# Reading the interface of a minibinder against a DUF4783 protein

Target, a DUF4783 domain-containing protein from Chitinophagaceae: MKYLLHLSFWILPLWITAWNIKPAADPFDDVVKALRAGNATELSRYFDNMIQITLLDQSNSYSKAQATMILKDFFSKNPVKSFQLIHEGGQDSRFGIGRMVTTNGTYRITFFLRQHGPDQYVLQEIRFEAQT

Starting binder, an 85-residue helical design: SSLIEELVELFERNYELFKDDPEYRHDFEIIVRYFIRRLERIRREAASASSPSERELLEEEFRNELRQMIRMLEDLLRAFEEEQQ

Co-folded model of the target and the binder:
Amino acid sequence: MKYLLHLSFWILPLWITAWNIKPAADPFDDVVKALRAGNATELSRYFDNMIQITLLDQSNSYSKAQATMILKDFFSKNPVKSFQLIHEGGQDSRFGIGRMVTTNGTYRITFFLRQHGPDQYVLQEIRFEAQT
Amino acid sequence: SSLIEELVELFERNYELFKDDPEYRHDFEIIVRYFIRRLERIRREAASASSPSERELLEEEFRNELRQMIRMLEDLLRAFEEEQQ
Repeated sequence: MKYLLHLSFWILPLWITAWNIKPAADPFDDVVKALRAGNATELSRYFDNMIQITLLDQSNSYSKAQATMILKDFFSKNPVKSFQLIHEGGQDSRFGIGRMVTTNGTYRITFFLRQHGPDQYVLQEIRFEAQT
Repeated sequence: SSLIEELVELFERNYELFKDDPEYRHDFEIIVRYFIRRLERIRREAASASSPSERELLEEEFRNELRQMIRMLEDLLRAFEEEQQ
């Protein structure tokens, strides 16, 4: 018993070190969280110079500032009640498809997230389509 | 090429689901259109490339985009097949 206590005392520092290892952030999950919160400012962290946004039947390429204002206006007029991720896939280029319930209706959301480097992720396109 | 053969094979495997499931067809078309826009840009840049080395880099980028598209479409198919099980 005495020697087992000494052995466990030496193992504890290794366990503390492993416990303090911060897991890598997953930008895909952060985009999902921002959509669920209806938070255009948080989404804008993943905008590059240009992003393609489709609202219903209208698709355009916007600057980061324009896209942030457009999405702020959308979420202001369509408060998010829930967002459920339905499908996801890809690897360096990833997609997500989800269902967003708002006070003004339900939308099918499609987004494309691309990794350009270890910590460089860009939301290339986001689509908001009315769900009938 | 082998990438084009993989894409054709993917379409053939998916024909019945593509024909009979409007939701799958819609999502499939969105993904394909996303990649078609990217592939068309790369082709235009390659056609106006000023050096053989620049063209070679753009051709590799084109192949990489095809691989990414095939991967996304395979993942979409898998998700829809699991729903039907």

The site is mostly a face of β-strands, where the target's F95, I97 and F112 form a hydrophobic patch bordered by R108, R114, E125, R127 and E129. Binder helices 2 and 3 lie across it, with helix 3 reaching the target's G90–D92 loop.

All structures and outcomes here are computed predictions, plausible but untested by experiment. Each variant carries substitutions in the template, the best binder so far, and is compared with it.

## Variant 1

Which binds more strongly, the template or H26R/Y34V/F35W?

Prediction: The template. On helix 2, R26 turns a hydrogen bond with target E129 into a salt bridge, and W35 rests against target S93 and F112. But V34 cannot reach target Q124 as tyrosine does, and the lost coverage may outweigh these gains.

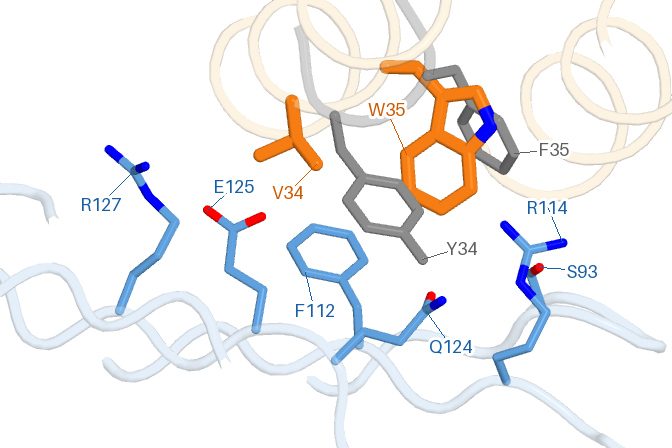
Y34V and F35W near target S93, F112 and Q124, with old side chains gray, new ones orange and target residues blue. These views use one predicted model apiece and draw its polar contacts as dashes; the discussion ignores those that don't recur across predictions.

## Variant 2

Is I31F/Y34K/Q68V worth synthesizing for tighter binding?

Prediction: No, it probably binds far worse. F31 adds contact with target I97. K34 pairs with target E125 but leaves Q124, while the binder's R37 loses its own bridge to E125. On helix 3, valine cannot keep Q68's hydrogen bond to the target's S93 backbone, and the pose shifts.

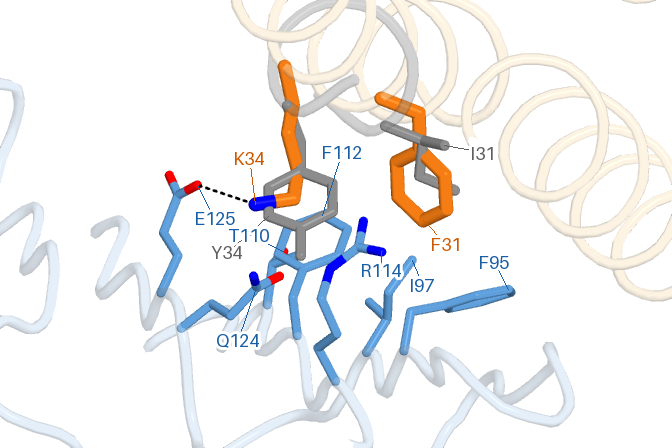
Y34K and I31F beside target F95, I97, F112 and E125.

## Variant 3

Would I30V/Y34L/E65D make the binder hold on more firmly?

Prediction: No, much less firmly. V30 keeps its partners and D65 still bridges to target R114, but L34 loses target E125. Binder R33 and R41 also approach target R127 and R114, respectively, suggesting charge repulsion.

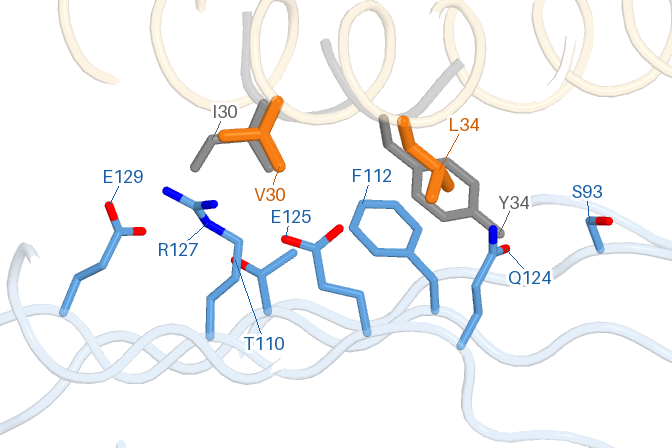
Y34L and I30V near target F112, Q124, E125 and R127.

## Variant 4

Does Y24W/R71Q/M72N enhance binding?

Prediction: Yes, it enhances binding. The larger W24 ring reaches target H87, where tyrosine makes no lasting contact. Q71 stays against target Q91, without arginine's hydrogen bond. N72 covers less surface than methionine but keeps target F95 and hydrogen-bonds to the S93 backbone, a natural partner for an amide. The credit cannot be divided, and all three substitutions enter the template.

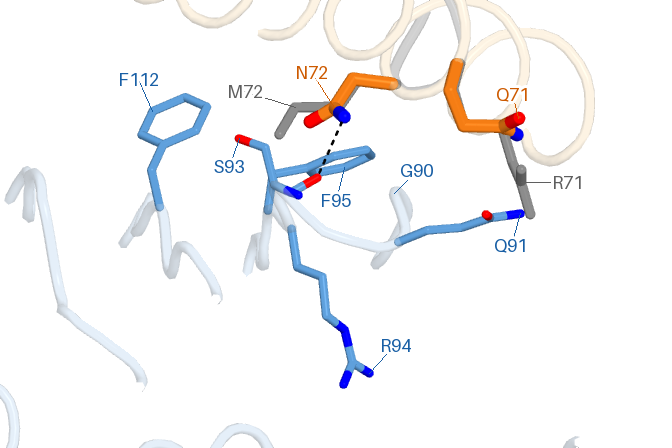
M72N and R71Q beside target Q91, S93 and F95.

## Variant 5

Does E23Y/H26Y/I30Y outperform the template?

Prediction: No, it falls far short. The model cannot place this binder reliably, so new contacts are unknown. In the template, E23 pairs with target R108, H26 bonds to target E129, and I30 fits against target T110, F112 and R127. Three tyrosines remove a charge and may crowd this stretch.

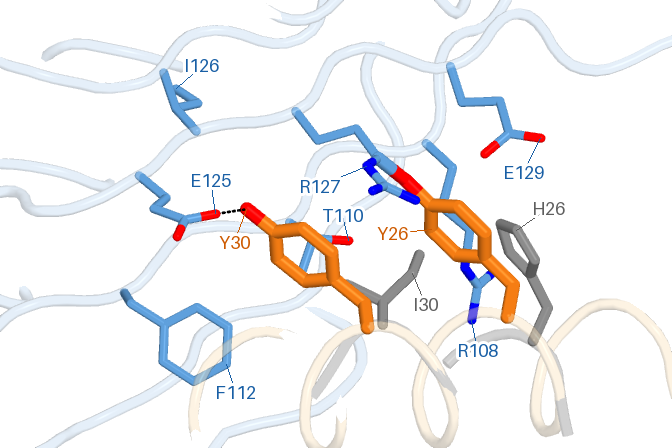
I30Y and H26Y near target T110, F112, R127 and E129.

## Variant 6

Rank E23Q/R38V/A79M against the template: which binds more strongly?

Prediction: The template, by a wide margin. Neutral Q23 loses the salt bridge to target R108 and the hydrogen bond to Q131. Short V38 gives up target R114 and Q124, and the pose moves. M79 gains contact with target H87, apparently too little to compensate.

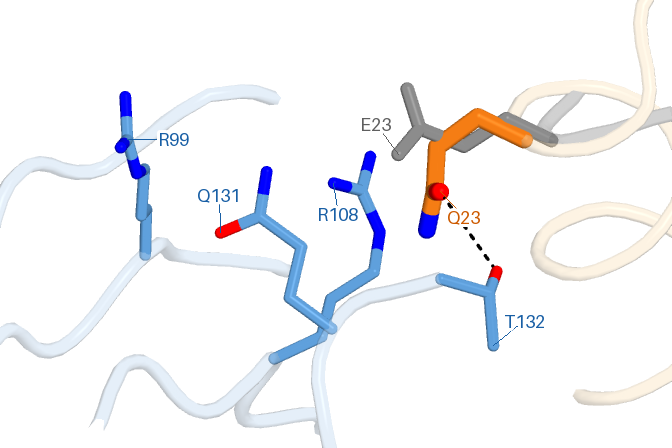
E23Q beside target R108 and Q131.

## Variant 7

If tighter binding is the goal, is Y34N/R37N/N72V worth making?

Prediction: No, it probably binds worse. N34 hydrogen-bonds to target E125 but leaves Q124, and N37 loses the salt bridge to E125. V72 still touches target F95 but has no polar group for the S93 backbone.

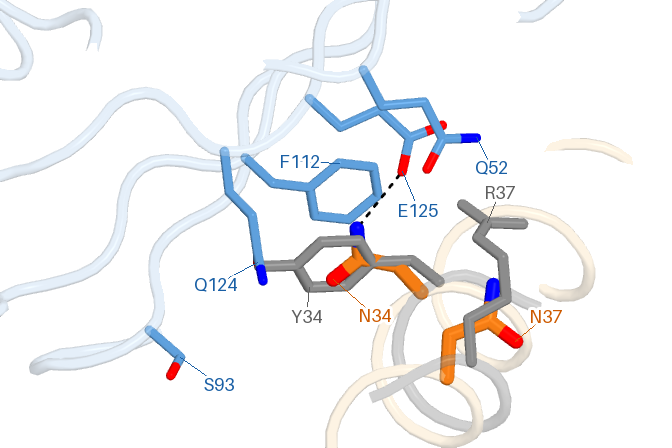
Y34N and R37N near target F112, Q124 and E125.

## Variant 8

With D27S/R37E/D75K, would the binder grip more firmly?

Prediction: No, far less firmly. No dependable pose emerges, so the explanation is inferred from the template. Serine cannot replace D27's salt bridge to target R108, E37 would face the like-charged target E125, and lysine cannot accept a hydrogen bond from the target's G90 backbone as aspartate can.

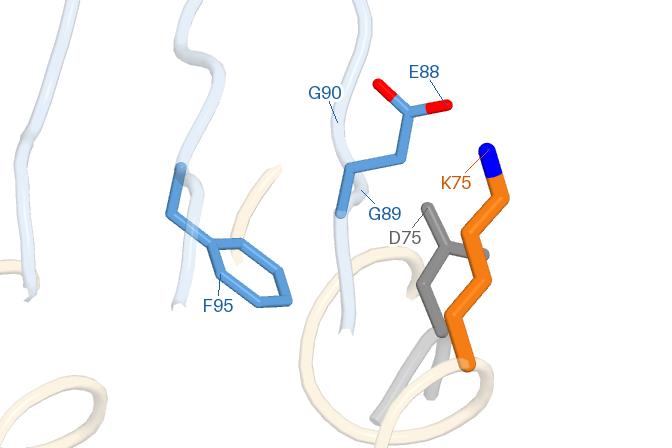
D75K near target E88, G89, G90 and F95.

## Variant 9

Does R38M/E65D/L76M strengthen binding?

Prediction: No, it greatly reduces binding. M38 removes a positive charge beside target R114, but also the hydrogen bond to Q124. D65 keeps its salt bridge. M76 only grazes target F95 and leaves H87, both of which leucine contacts. These losses seem to outweigh any relief of repulsion.

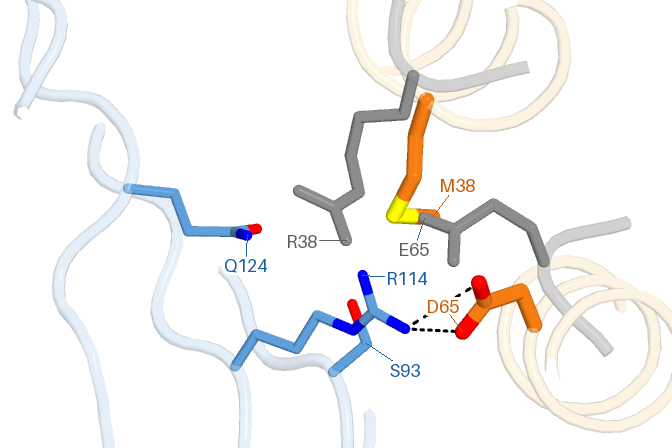
R38M and E65D near target S93, R114 and Q124.

## Variant 10

Does W24F/F35L/R37K bind better than the template?

Prediction: No, it badly underperforms. The smaller F24 loses target H87, and L35 hardly reaches target S93. K37 keeps the bridge to target E125 and adds a hydrogen bond to Q52, so the reduced aromatic bulk is the likelier cause.

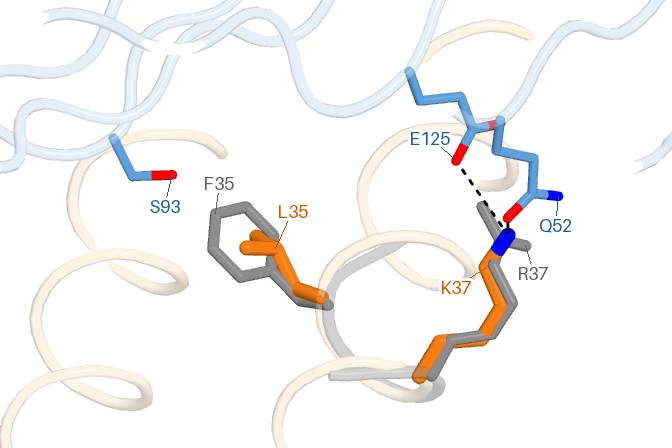
R37K and F35L near target Q52, S93 and E125.

## Variant 11

Which binds more strongly, the template or E9R/L17A/I36K?

Prediction: The variant appears stronger. Positions 9 and 17 on helix 1 and 36 on helix 2 make no persistent target contact, before or after. Elsewhere, binder Q71 gains target G90 and binder L76 loses target H87. The contacts do not explain the improvement, though an effect on the binder's fold or charge is possible. All three substitutions join the template.

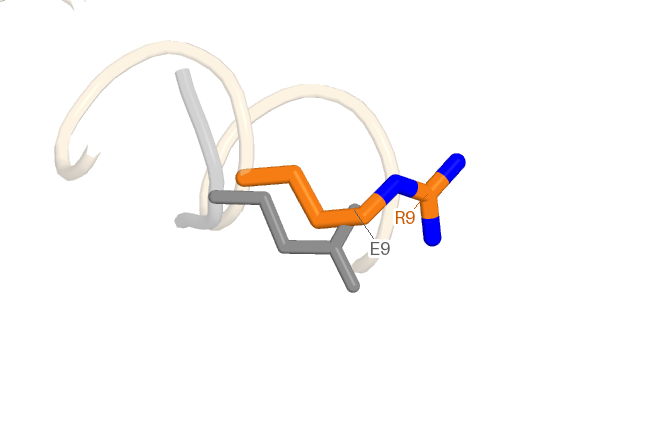
E9R, with no target residue close enough to draw.

## Variant 12

Is D27L/I31F/Q68D worth synthesizing for tighter binding?

Prediction: Probably not; binding looks unchanged. L27 gives up the salt bridge to target R108 but still lies against it and I97, which F31 now reaches too. D68 adds a bridge to target R114 and another hydrogen bond to S93, though it sits near the negative D92. Gains and losses seem to cancel, and the template stays.

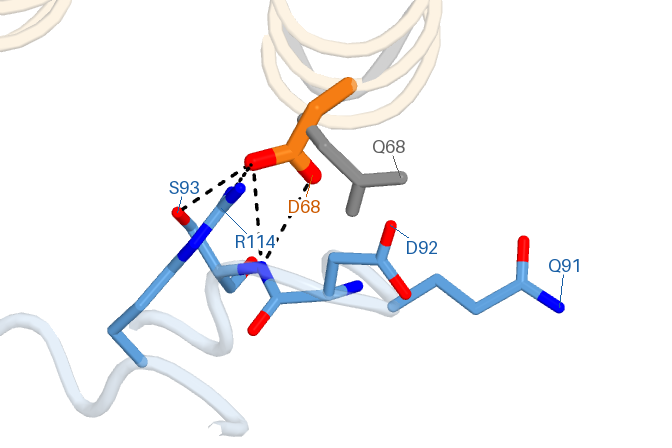
Q68D beside target D92, S93 and R114.

## Variant 13

Would D27L/R43L/Q68D give a firmer hold?

Prediction: No, a weaker one. D68 again bridges to target R114, and position 43 stays off the interface. The pose shifts, with L27 leaving target R108 for F95, I97 and T110, and binder Y34 losing target E125. F31 may have supported variant 12, but R43L also differs between the two.

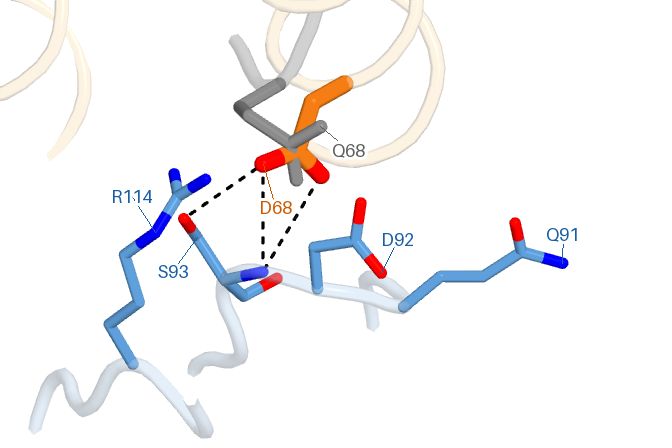
Q68D near target Q91, D92, S93 and R114.

## Variant 14

Does I30V/F35L/N72S enhance binding?

Prediction: No, it sharply reduces binding. All three side chains shrink. V30 keeps its partners, but L35 loses contact with target S93, and S72 lacks asparagine's hydrogen bond to that residue's backbone. A looser fit around S93 is a plausible cause.

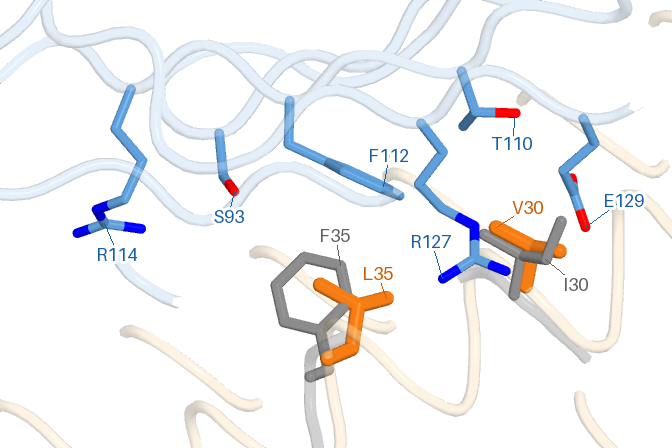
I30V and F35L near target S93, T110, F112 and R127.

## Variant 15

Does I31V/E65D/E83R outperform the template?

Prediction: No, it underperforms. One carbon smaller, V31 keeps target F112 but loses F95, probably leaving the hydrophobic patch less well covered. D65 retains the bridge to target R114, and R83 merely brushes target H87.

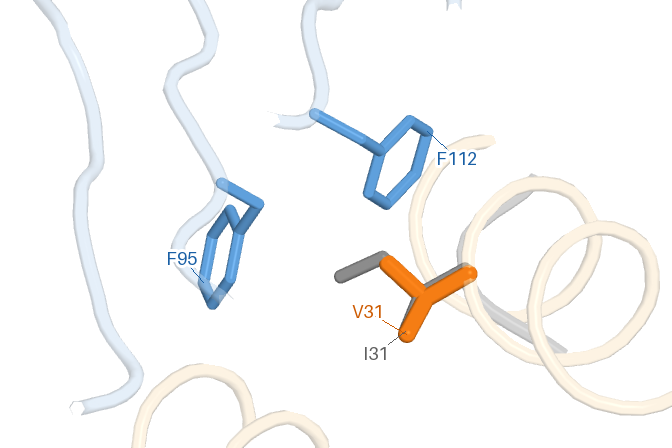
I31V beside target F95 and F112.

## Variant 16

Rank Y34V/R37W/N72D against the template: which binds more strongly?

Prediction: The template, by far. The variant's placement is too uncertain to read contacts from. Valine lacks Y34's reach, tryptophan cannot form R37's bridge to target E125, and D72 would bring a charge next to target F95.

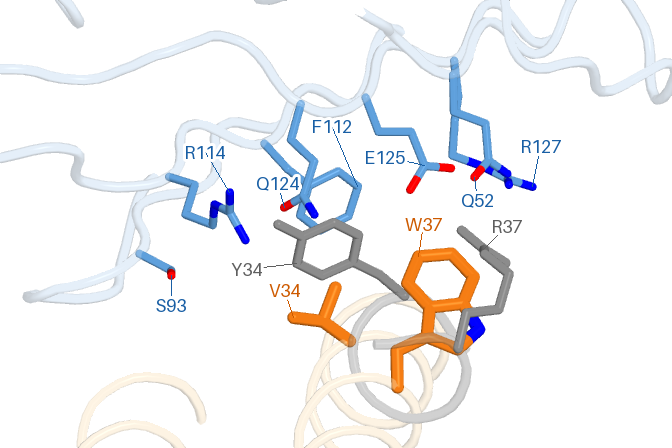
Y34V and R37W near target F112, Q124 and E125.

## Variant 17

Is E23M/D75F/L76V worth making for tighter binding?

Prediction: No, it probably binds far worse. M23 touches target R108 without a salt bridge and loses Q131. F75 gains target F95 but forfeits the hydrogen bond to the G90 backbone, while V76 keeps F95. Greasy contact appears a poor substitute for these polar bonds.

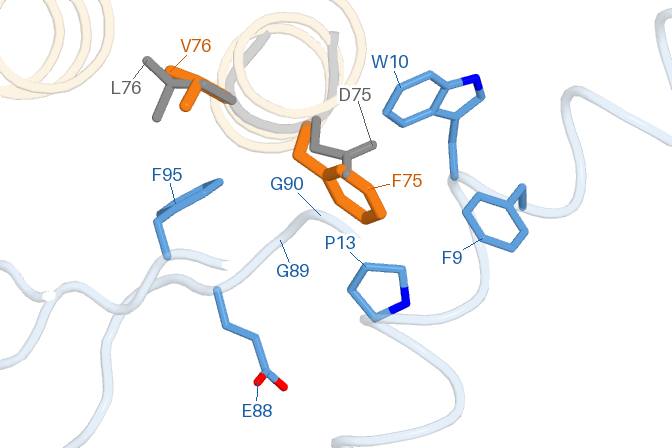
D75F and L76V near target G89, G90 and F95, with the old binder laid onto the new pose.

## Variant 18

With D27L/P52G/Q71K, would the binder hold on more firmly?

Prediction: No, much less firmly. L27 trades the bridge to target R108 for contact with F95 and T110, K71 leaves target Q91, and binder E65 loses its bridge to target R114. Binder position 52 is off the interface, but replacing proline with glycine may loosen the fold.

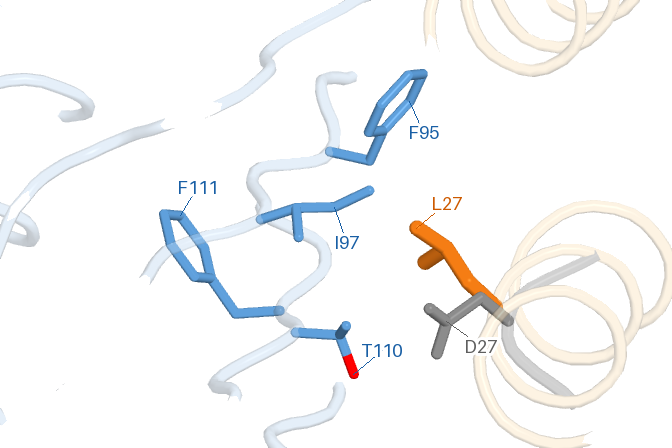
D27L near target F95, I97 and T110, with the old binder laid onto the new pose.

## What the predictions favor

The best design is variant 11, which combines Y24W, R71Q and M72N with E9R, L17A and I36K. It is predicted to bind more strongly than the start, with a confidently modelled interface.

Final binder: SSLIEELVRLFERNYEAFKDDPEWRHDFEIIVRYFKRRLERIRREAASASSPSERELLEEEFRNELRQMIQNLEDLLRAFEEEQQ

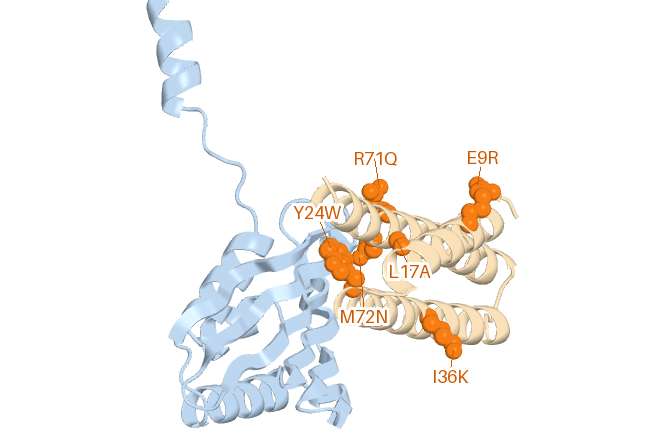
The final complex, with the target pale blue, the binder pale orange and side chains that differ from the start as orange spheres.

Because substitutions come in threes, preferences at single positions remain inferences. The predictions favor covering the target's F95 and F112 with substantial hydrophobic side chains, here binder I30, I31, Y34 and L76. Every variant replacing Y34 fares worse, suggesting that its long, polar-tipped ring suits the stretch from target F112 to Q124 and E125. Large aromatics also look useful at binder 24, against target H87, and at 35, against target S93.

Around this core, the predictions favor complementary charges: binder E23 and D27 for target R108, R37 for target E125, and E65 for target R114. Hydrogen bonds complete the interface, from binder R38 to target Q124, Q68 and N72 to the S93 backbone, and D75 to the G90 backbone.

They disfavor shrinking the core side chains, crowding binder positions 23, 26 and 30 with aromatics, and reversing interface charges. Trading polar bonds for hydrophobic contact breaks even at best, and even a kept salt bridge is no guarantee, since every variant containing E65D is predicted to bind worse.